Researcher: A lone glutamate on a helix stands out among the mostly uncharged residues of this site. The target is the asymmetrical bis(5'-nucleosyl)-tetraphosphatase from Bacillota, and the binder is a helical miniprotein of 70 residues.

Target sequence: MTEEKSCGAVVYSQSAEVFVYLILRHTAGHWSFPKGHMEGSETEIETALREISEETGLTVKLDPGFRQTNIYAPKPDVTKEVIYFIARSASLKVRIQLTEITAMQWCPLPEALTLLTYETDRMILRQADAYLKSVADK

Starting binder sequence: QSRDAYLALLFLANEGAAAQTDDEDAIRRMKEVGARTKAEIEATSDPDELERIARRGYRQVLEILREALQ

Modeller: Every structure and binding outcome here is computed, not measured. At the start, the binder's first helix lies against target V18, V20 and P108, and its Q20 hydrogen-bonds to the target backbone. On the third helix, binder R55 pairs with that glutamate, E111, while Y58 and L62 meet target Q105. Each step is compared with the template, the best design so far.

Researcher: Imagine changing F to R at position 11, on the first helix, where the phenylalanine grazes target S15. How does affinity compare?

Modeller: Predicted affinity is lower, and the variant has no reliable placement on the target. So faint a contact does not explain that, though the ring may help the binder's own packing.

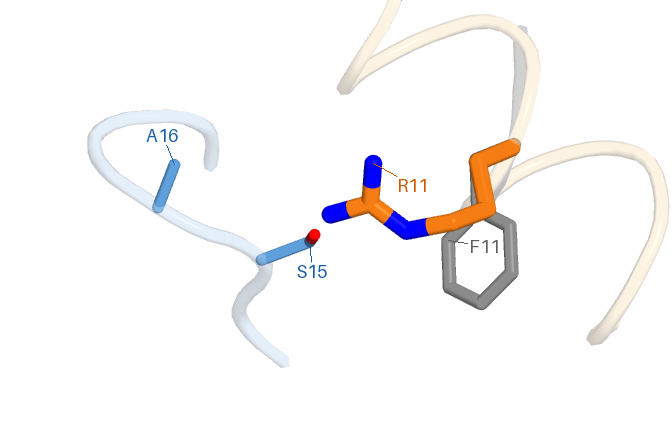
F to R at position 11, overlaid on the template pose by target S15 and A16, with the old side chain gray, the new one orange and target residues blue. Dashes in these pictures mark polar contacts in a single prediction; the discussion ignores those that don't recur across predictions.

Researcher: Binder E15, on the same helix, only brushes target L92. Hypothetically, would E to Y at position 15 leave the binder worse at holding the target, or better?

Modeller: Worse, by prediction, with no dependable binding arrangement. An aromatic ring could in principle cover a leucine, but its bulk may be hard to accommodate here.

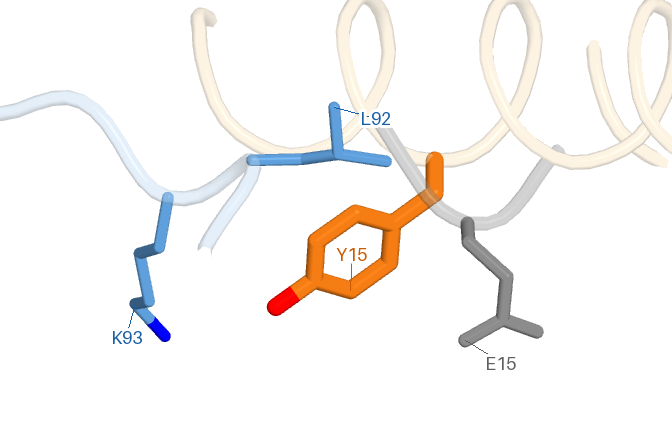
E to Y at position 15, with target L92 and K93.

Researcher: Is E to D at position 15, the same spot beside target L92, a gain or a loss?

Modeller: A predicted loss, again without a settled pose. Aspartate keeps the charge but holds it closer to the backbone, and it is a poorer helix former. Either could matter.

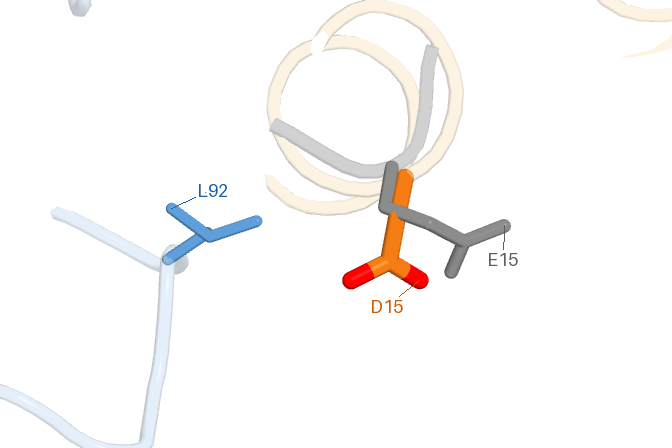
E to D at position 15, overlaid on the template pose near target L92.

Researcher: Rate A to M at position 13, where the first-helix alanine makes no consistent contact with the target.

Modeller: Beneficial in the prediction, so M13 enters the template. It packs against target W106 and P108, which suggests that a long, flexible, nonpolar side chain reaches a surface alanine cannot. Binder L9 adds contact with target V18, Y58 trades its hydrogen bonds to target Q105 and W106 for one to E111, and binder R59 forms a salt bridge with E111.

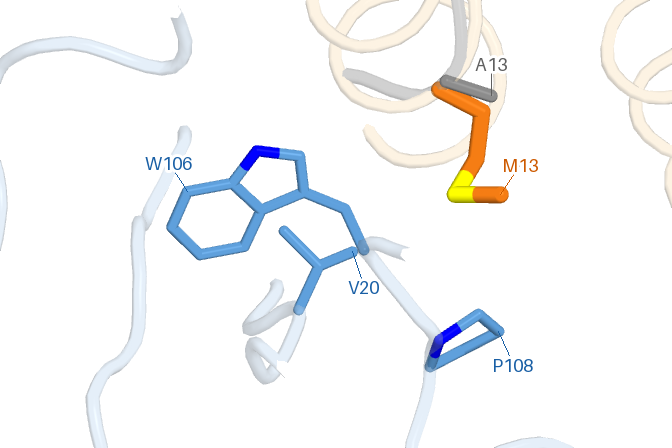
A to M at position 13, with target V20, W106 and P108.

Researcher: Binder L9 rests on target V18 and P108. True or false: L to F at position 9 changes binding very little.

Modeller: False; predicted binding deteriorates sharply, and no credible pose remains. Both residues are hydrophobic, so shape is the likely problem, with a rigid ring fitting poorly where leucine sits.

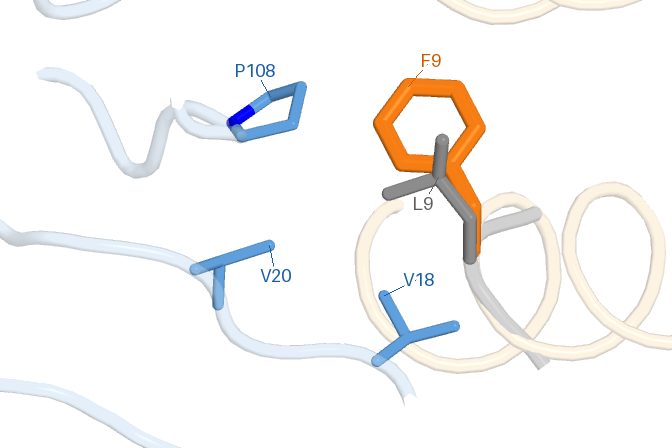
L to F at position 9, with target V18, V20 and P108.

Researcher: Binder Q20 hydrogen-bonds to the backbone of target L92 and V94 and lies against M104. Does Q to L at position 20 reinforce the interaction?

Modeller: No, it is predicted to undermine it badly, leaving the binder's placement uncertain. Leucine has no amide for those hydrogen bonds, which probably help fix the first helix on the target.

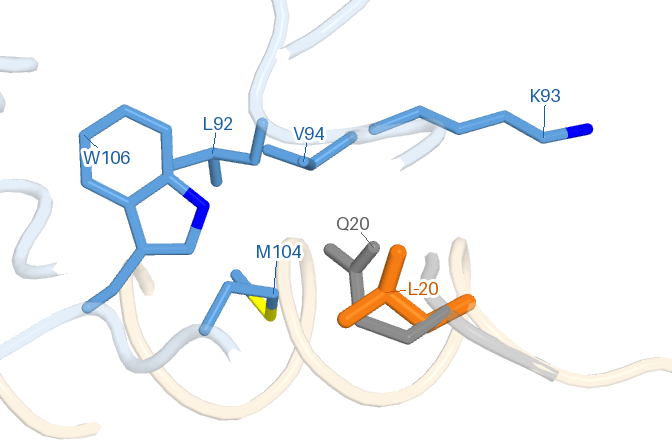
Q to L at position 20, overlaid on the template pose by target L92, V94 and M104.

Researcher: Binder G16, also on the first helix, lightly touches target L92 and W106. How does affinity compare after G to I at position 16?

Modeller: It is predicted to be lower. Isoleucine does pack on both, and binder M13 and A19 pick up target V20 and L92. But they lose W106 and K93, and binder L62 loses Q105. The added bulk seems to disturb the fit around it.

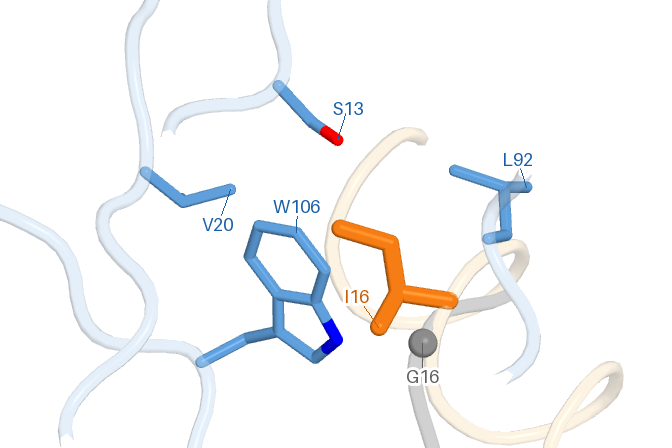
G to I at position 16, with target V20, L92 and W106.

Researcher: Back at the glutamate that skims target L92, would the binder fare worse with E to R at position 15, or better?

Modeller: Much worse in the prediction, with no trustworthy pose. Arginine reverses the charge and adds length, and this step cannot separate the two effects.

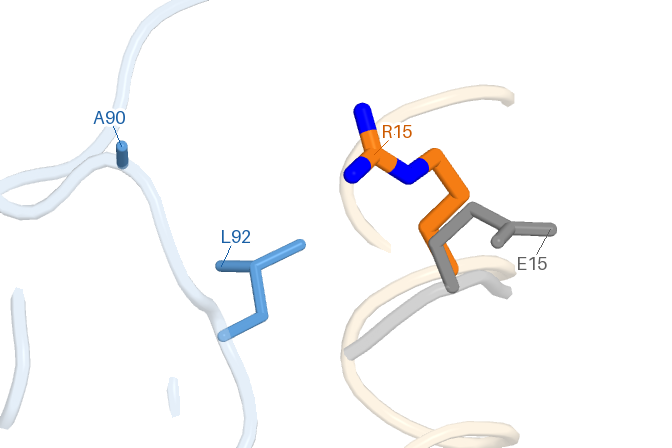
E to R at position 15, with target A90 and L92.

Researcher: Is G to Y at position 16, next to target L92 and W106, a gain or a loss?

Modeller: A large predicted loss, and the binder finds no convincing position. Together with the isoleucine result, this suggests that the helix passes too close to the target for a big side chain.

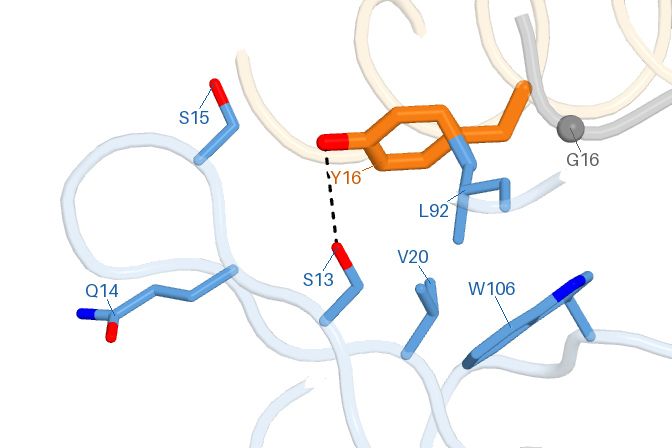
G to Y at position 16, with target V20, L92 and W106 among its neighbours.

Researcher: Rate R to L at position 59, on the third helix, where the arginine has a salt bridge with target E111.

Modeller: Beneficial, according to the prediction, and L59 joins M13 in the template. The salt bridge is gone and leucine only grazes E111, so the contacts do not explain the gain. Perhaps a second arginine is redundant when binder R55 already pairs with that glutamate.

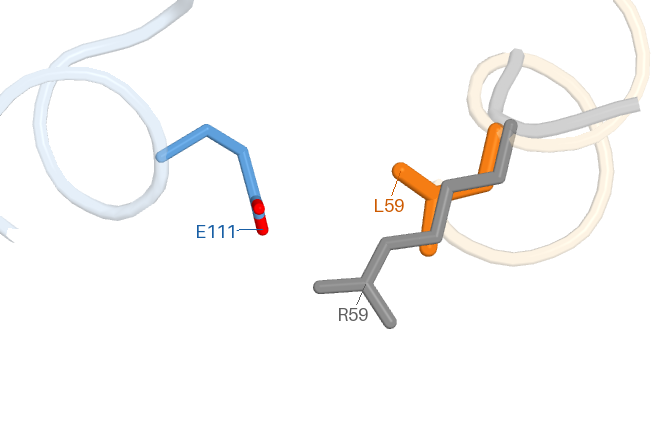
R to L at position 59, with target E111.

Researcher: One helical turn away, binder R55 forms its own salt bridge with target E111. True or false: R to N at position 55 changes binding very little.

Modeller: False; computed binding deteriorates greatly, and no pose can be trusted. Asparagine is short and neutral, so the mutation probably leaves E111 without a charged partner.

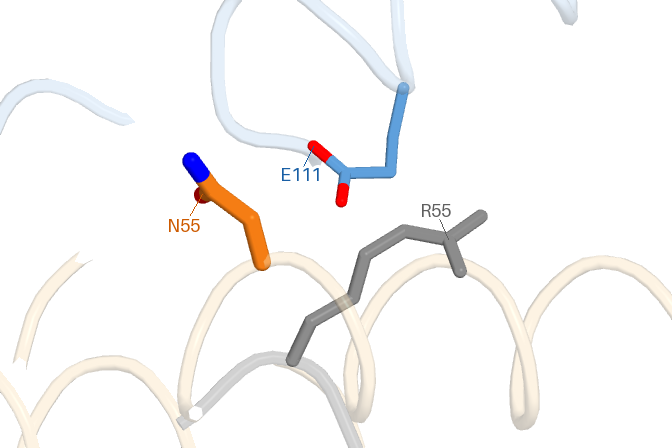
R to N at position 55, with target E111.

Researcher: Does R to Q at position 55, replacing the same partner of target E111, reinforce the interaction?

Modeller: No, the prediction has it severely undermined, again with no reliable placement. Glutamine is longer than asparagine and can donate hydrogen bonds, but it apparently cannot replace arginine's charge and reach.

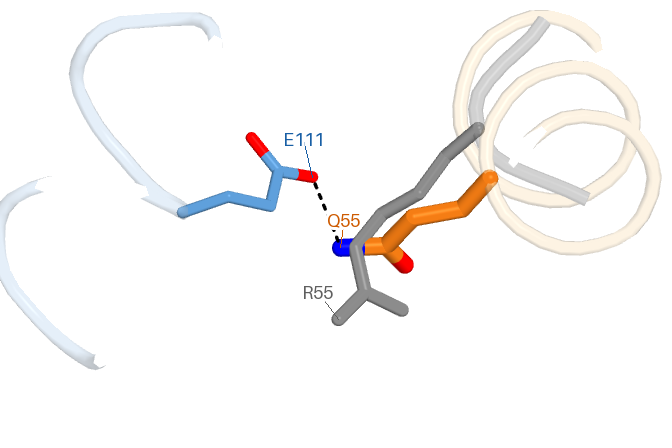
R to Q at position 55, with target E111.

Researcher: Consider G to K at position 16, the glycine just touching target L92 and W106. How does affinity compare?

Modeller: Predicted affinity is far lower, and the pose is unresolved. Branched, aromatic and flexible charged side chains all lose to glycine here, which points to a shortage of room.

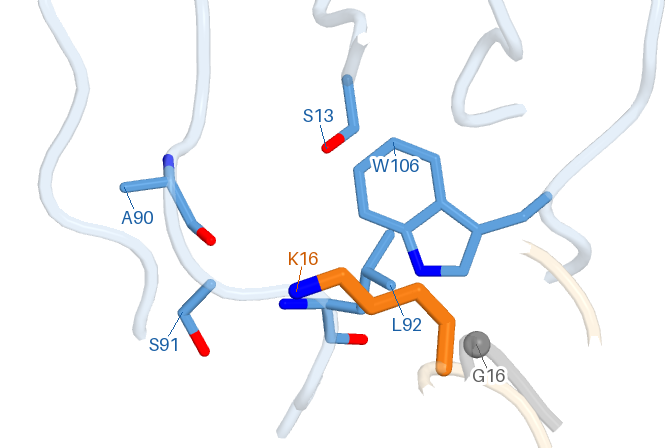
G to K at position 16, overlaid on the template pose by target S91, L92 and W106.

Researcher: Binder E15 still has its faint contact with target L92. Would the binder do worse with E to Q at position 15, or better?

Modeller: Far better by prediction, and Q15 is carried into the template. It makes no lasting target contact itself, but the binder shifts. Binder L12 now packs on target W106, while M13 touches E111 and hydrogen-bonds through its backbone to Q105. Binder A8, L9 and L12 give up target V18, P108 and Q14, respectively.

The contacts do not reveal why it moves. Unlike tyrosine, aspartate and arginine, glutamine removes the charge while keeping glutamate's shape, and that combination may permit the new fit.

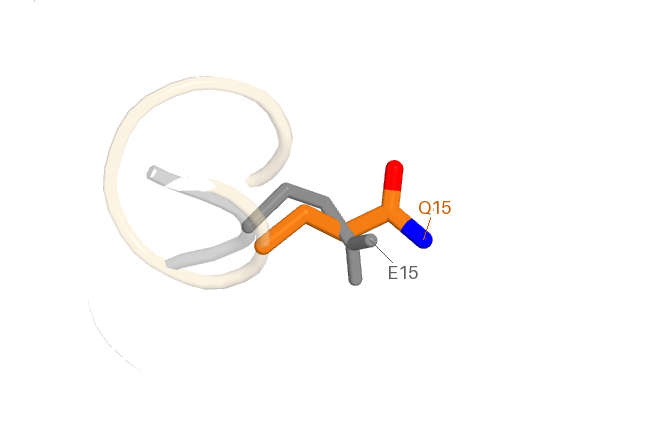
E to Q at position 15, with the old binder overlaid on the new pose and no target residue near enough to draw.

Researcher: In this pose, binder L65 on the third helix packs against target W31. Is L to R at position 65 a gain or a loss?

Modeller: A heavy predicted loss. Arginine lies against target M104 and hydrogen-bonds to its backbone, but the binder moves, losing the L12 contact with target W106 and the M13 contacts with Q105 and E111. Several older first-helix contacts return. Leucine on the tryptophan ring probably helps hold the template's pose.

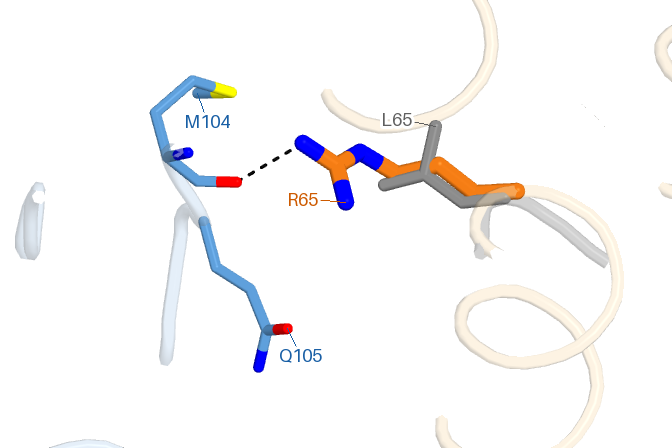
L to R at position 65, with the old binder overlaid on the new pose by target M104 and Q105.

Researcher: Binder L69, further along that helix, packs on target R25 and W31, and its backbone hydrogen-bonds to R25. Rate L to Y at position 69.

Modeller: Very harmful in the prediction. Tyrosine only brushes target M104, and the pose shifts, costing the same L12 and M13 contacts. Binder L12 instead meets target S15 and L92, and Q20 bonds to the backbone of V94. The larger ring seems unable to use leucine's seat.

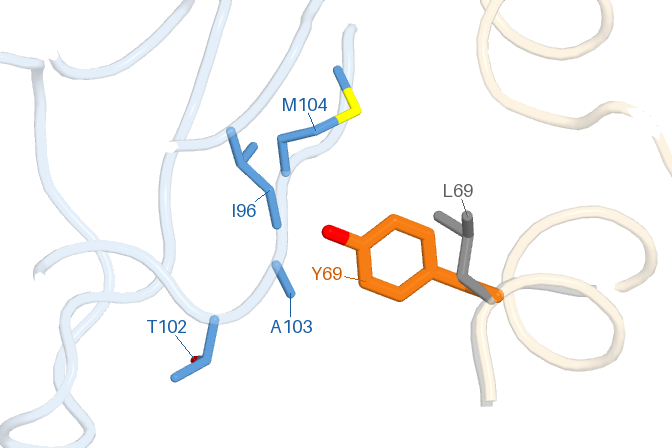
L to Y at position 69, with the old binder overlaid on the new pose by target T102, A103 and M104.

Researcher: True or false: L to Q at position 69, at that same contact with target R25 and W31, changes binding very little.

Modeller: False; predicted binding deteriorates steeply. Glutamine keeps no regular target contact, and the binder again slips out of those L12 and M13 contacts, with L9 returning to target P108 and L12 to Q14 and S15. Taken with tyrosine, this suggests the position needs both leucine's shape and its nonpolar character.

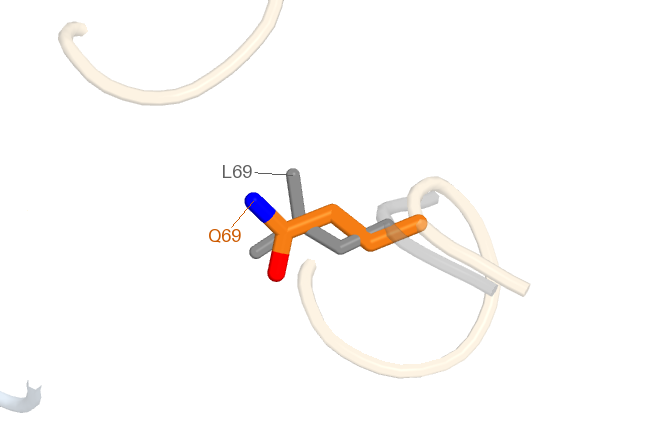
L to Q at position 69, with the old binder overlaid on the new pose and no target residue near enough to draw.

Researcher: In the present template, binder R55 packs on target P110 as well as pairing with E111. Does R to N at position 55 reinforce the interaction here?

Modeller: No, it is predicted to undermine it, though less severely than before. Asparagine hardly reaches E111, and binder L12 loses target V20. Binder L59 gains packing on E111, and L62 and R66 on target L115. This pose may have enough other support to survive without the salt bridge.

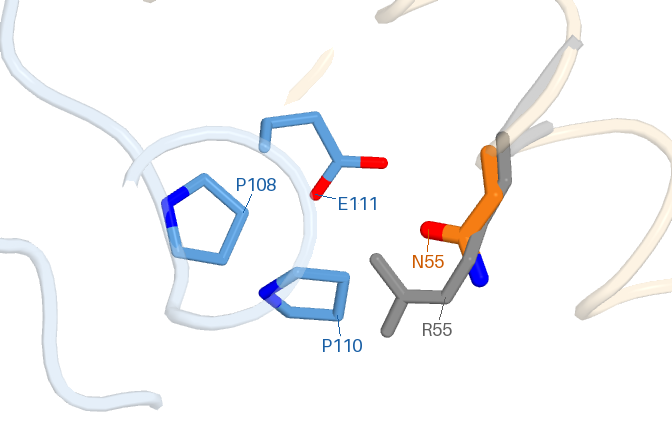
R to N at position 55, with target P108, P110 and E111.

Researcher: Binder Q1, in the loop at the start of the chain, grazes target V18. How does affinity compare after Q to E at position 1?

Modeller: Predicted affinity is roughly unchanged, so the template keeps Q1. Glutamate packs on V18 and binder R66 gains target L115, with no clear benefit. A chain end is probably mobile enough to accept either residue.

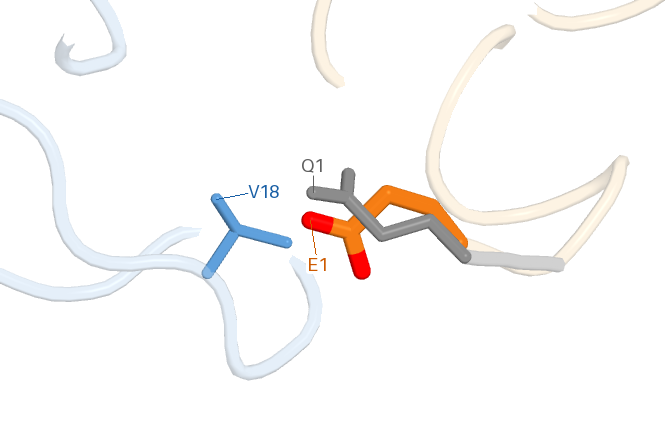
Q to E at position 1, with target V18.

Researcher: Which design comes out best overall?

Modeller: The one with A to M at position 13, R to L at position 59 and E to Q at position 15. It is predicted to bind far better than the starting design, with a confidently modelled interface.

Final binder sequence: QSRDAYLALLFLMNQGAAAQTDDEDAIRRMKEVGARTKAEIEATSDPDELERIARRGYLQVLEILREALQ

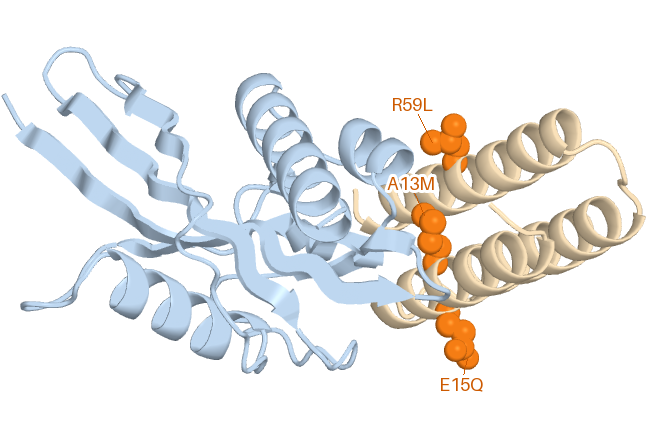
The whole final complex, with the target pale blue, the binder pale orange and side chains that differ from the start as orange spheres.

Researcher: What does this target want from a binder?

Modeller: The predictions favor well-fitted nonpolar side chains supported by a few polar contacts. On the binder's first helix, that means L9 on target V18, L12 on V20 and W106, and M13 on P108 and E111. The backbones of binder M13 and A17 bond to target Q105, and the Q20 amide bonds to the backbone of M104. Position 16 does best as glycine, and position 15 as neutral glutamine.

On the third helix, they favor arginine at 55 to pair with target E111, which binder Y58 and L62 also pack against, and leucine at 59, which ends up on target T114. Leucines at 65 and 69 cover target W31, with L69 also meeting R25.

They disfavor bulk at binder position 16, aromatic rings at 9, 15 and 69, charge at 15, arginine at 11 and 65, glutamine at 69, and removing the amide at 20 or the charge at 55. An added contact is no guarantee of better predicted binding, especially when it unseats others.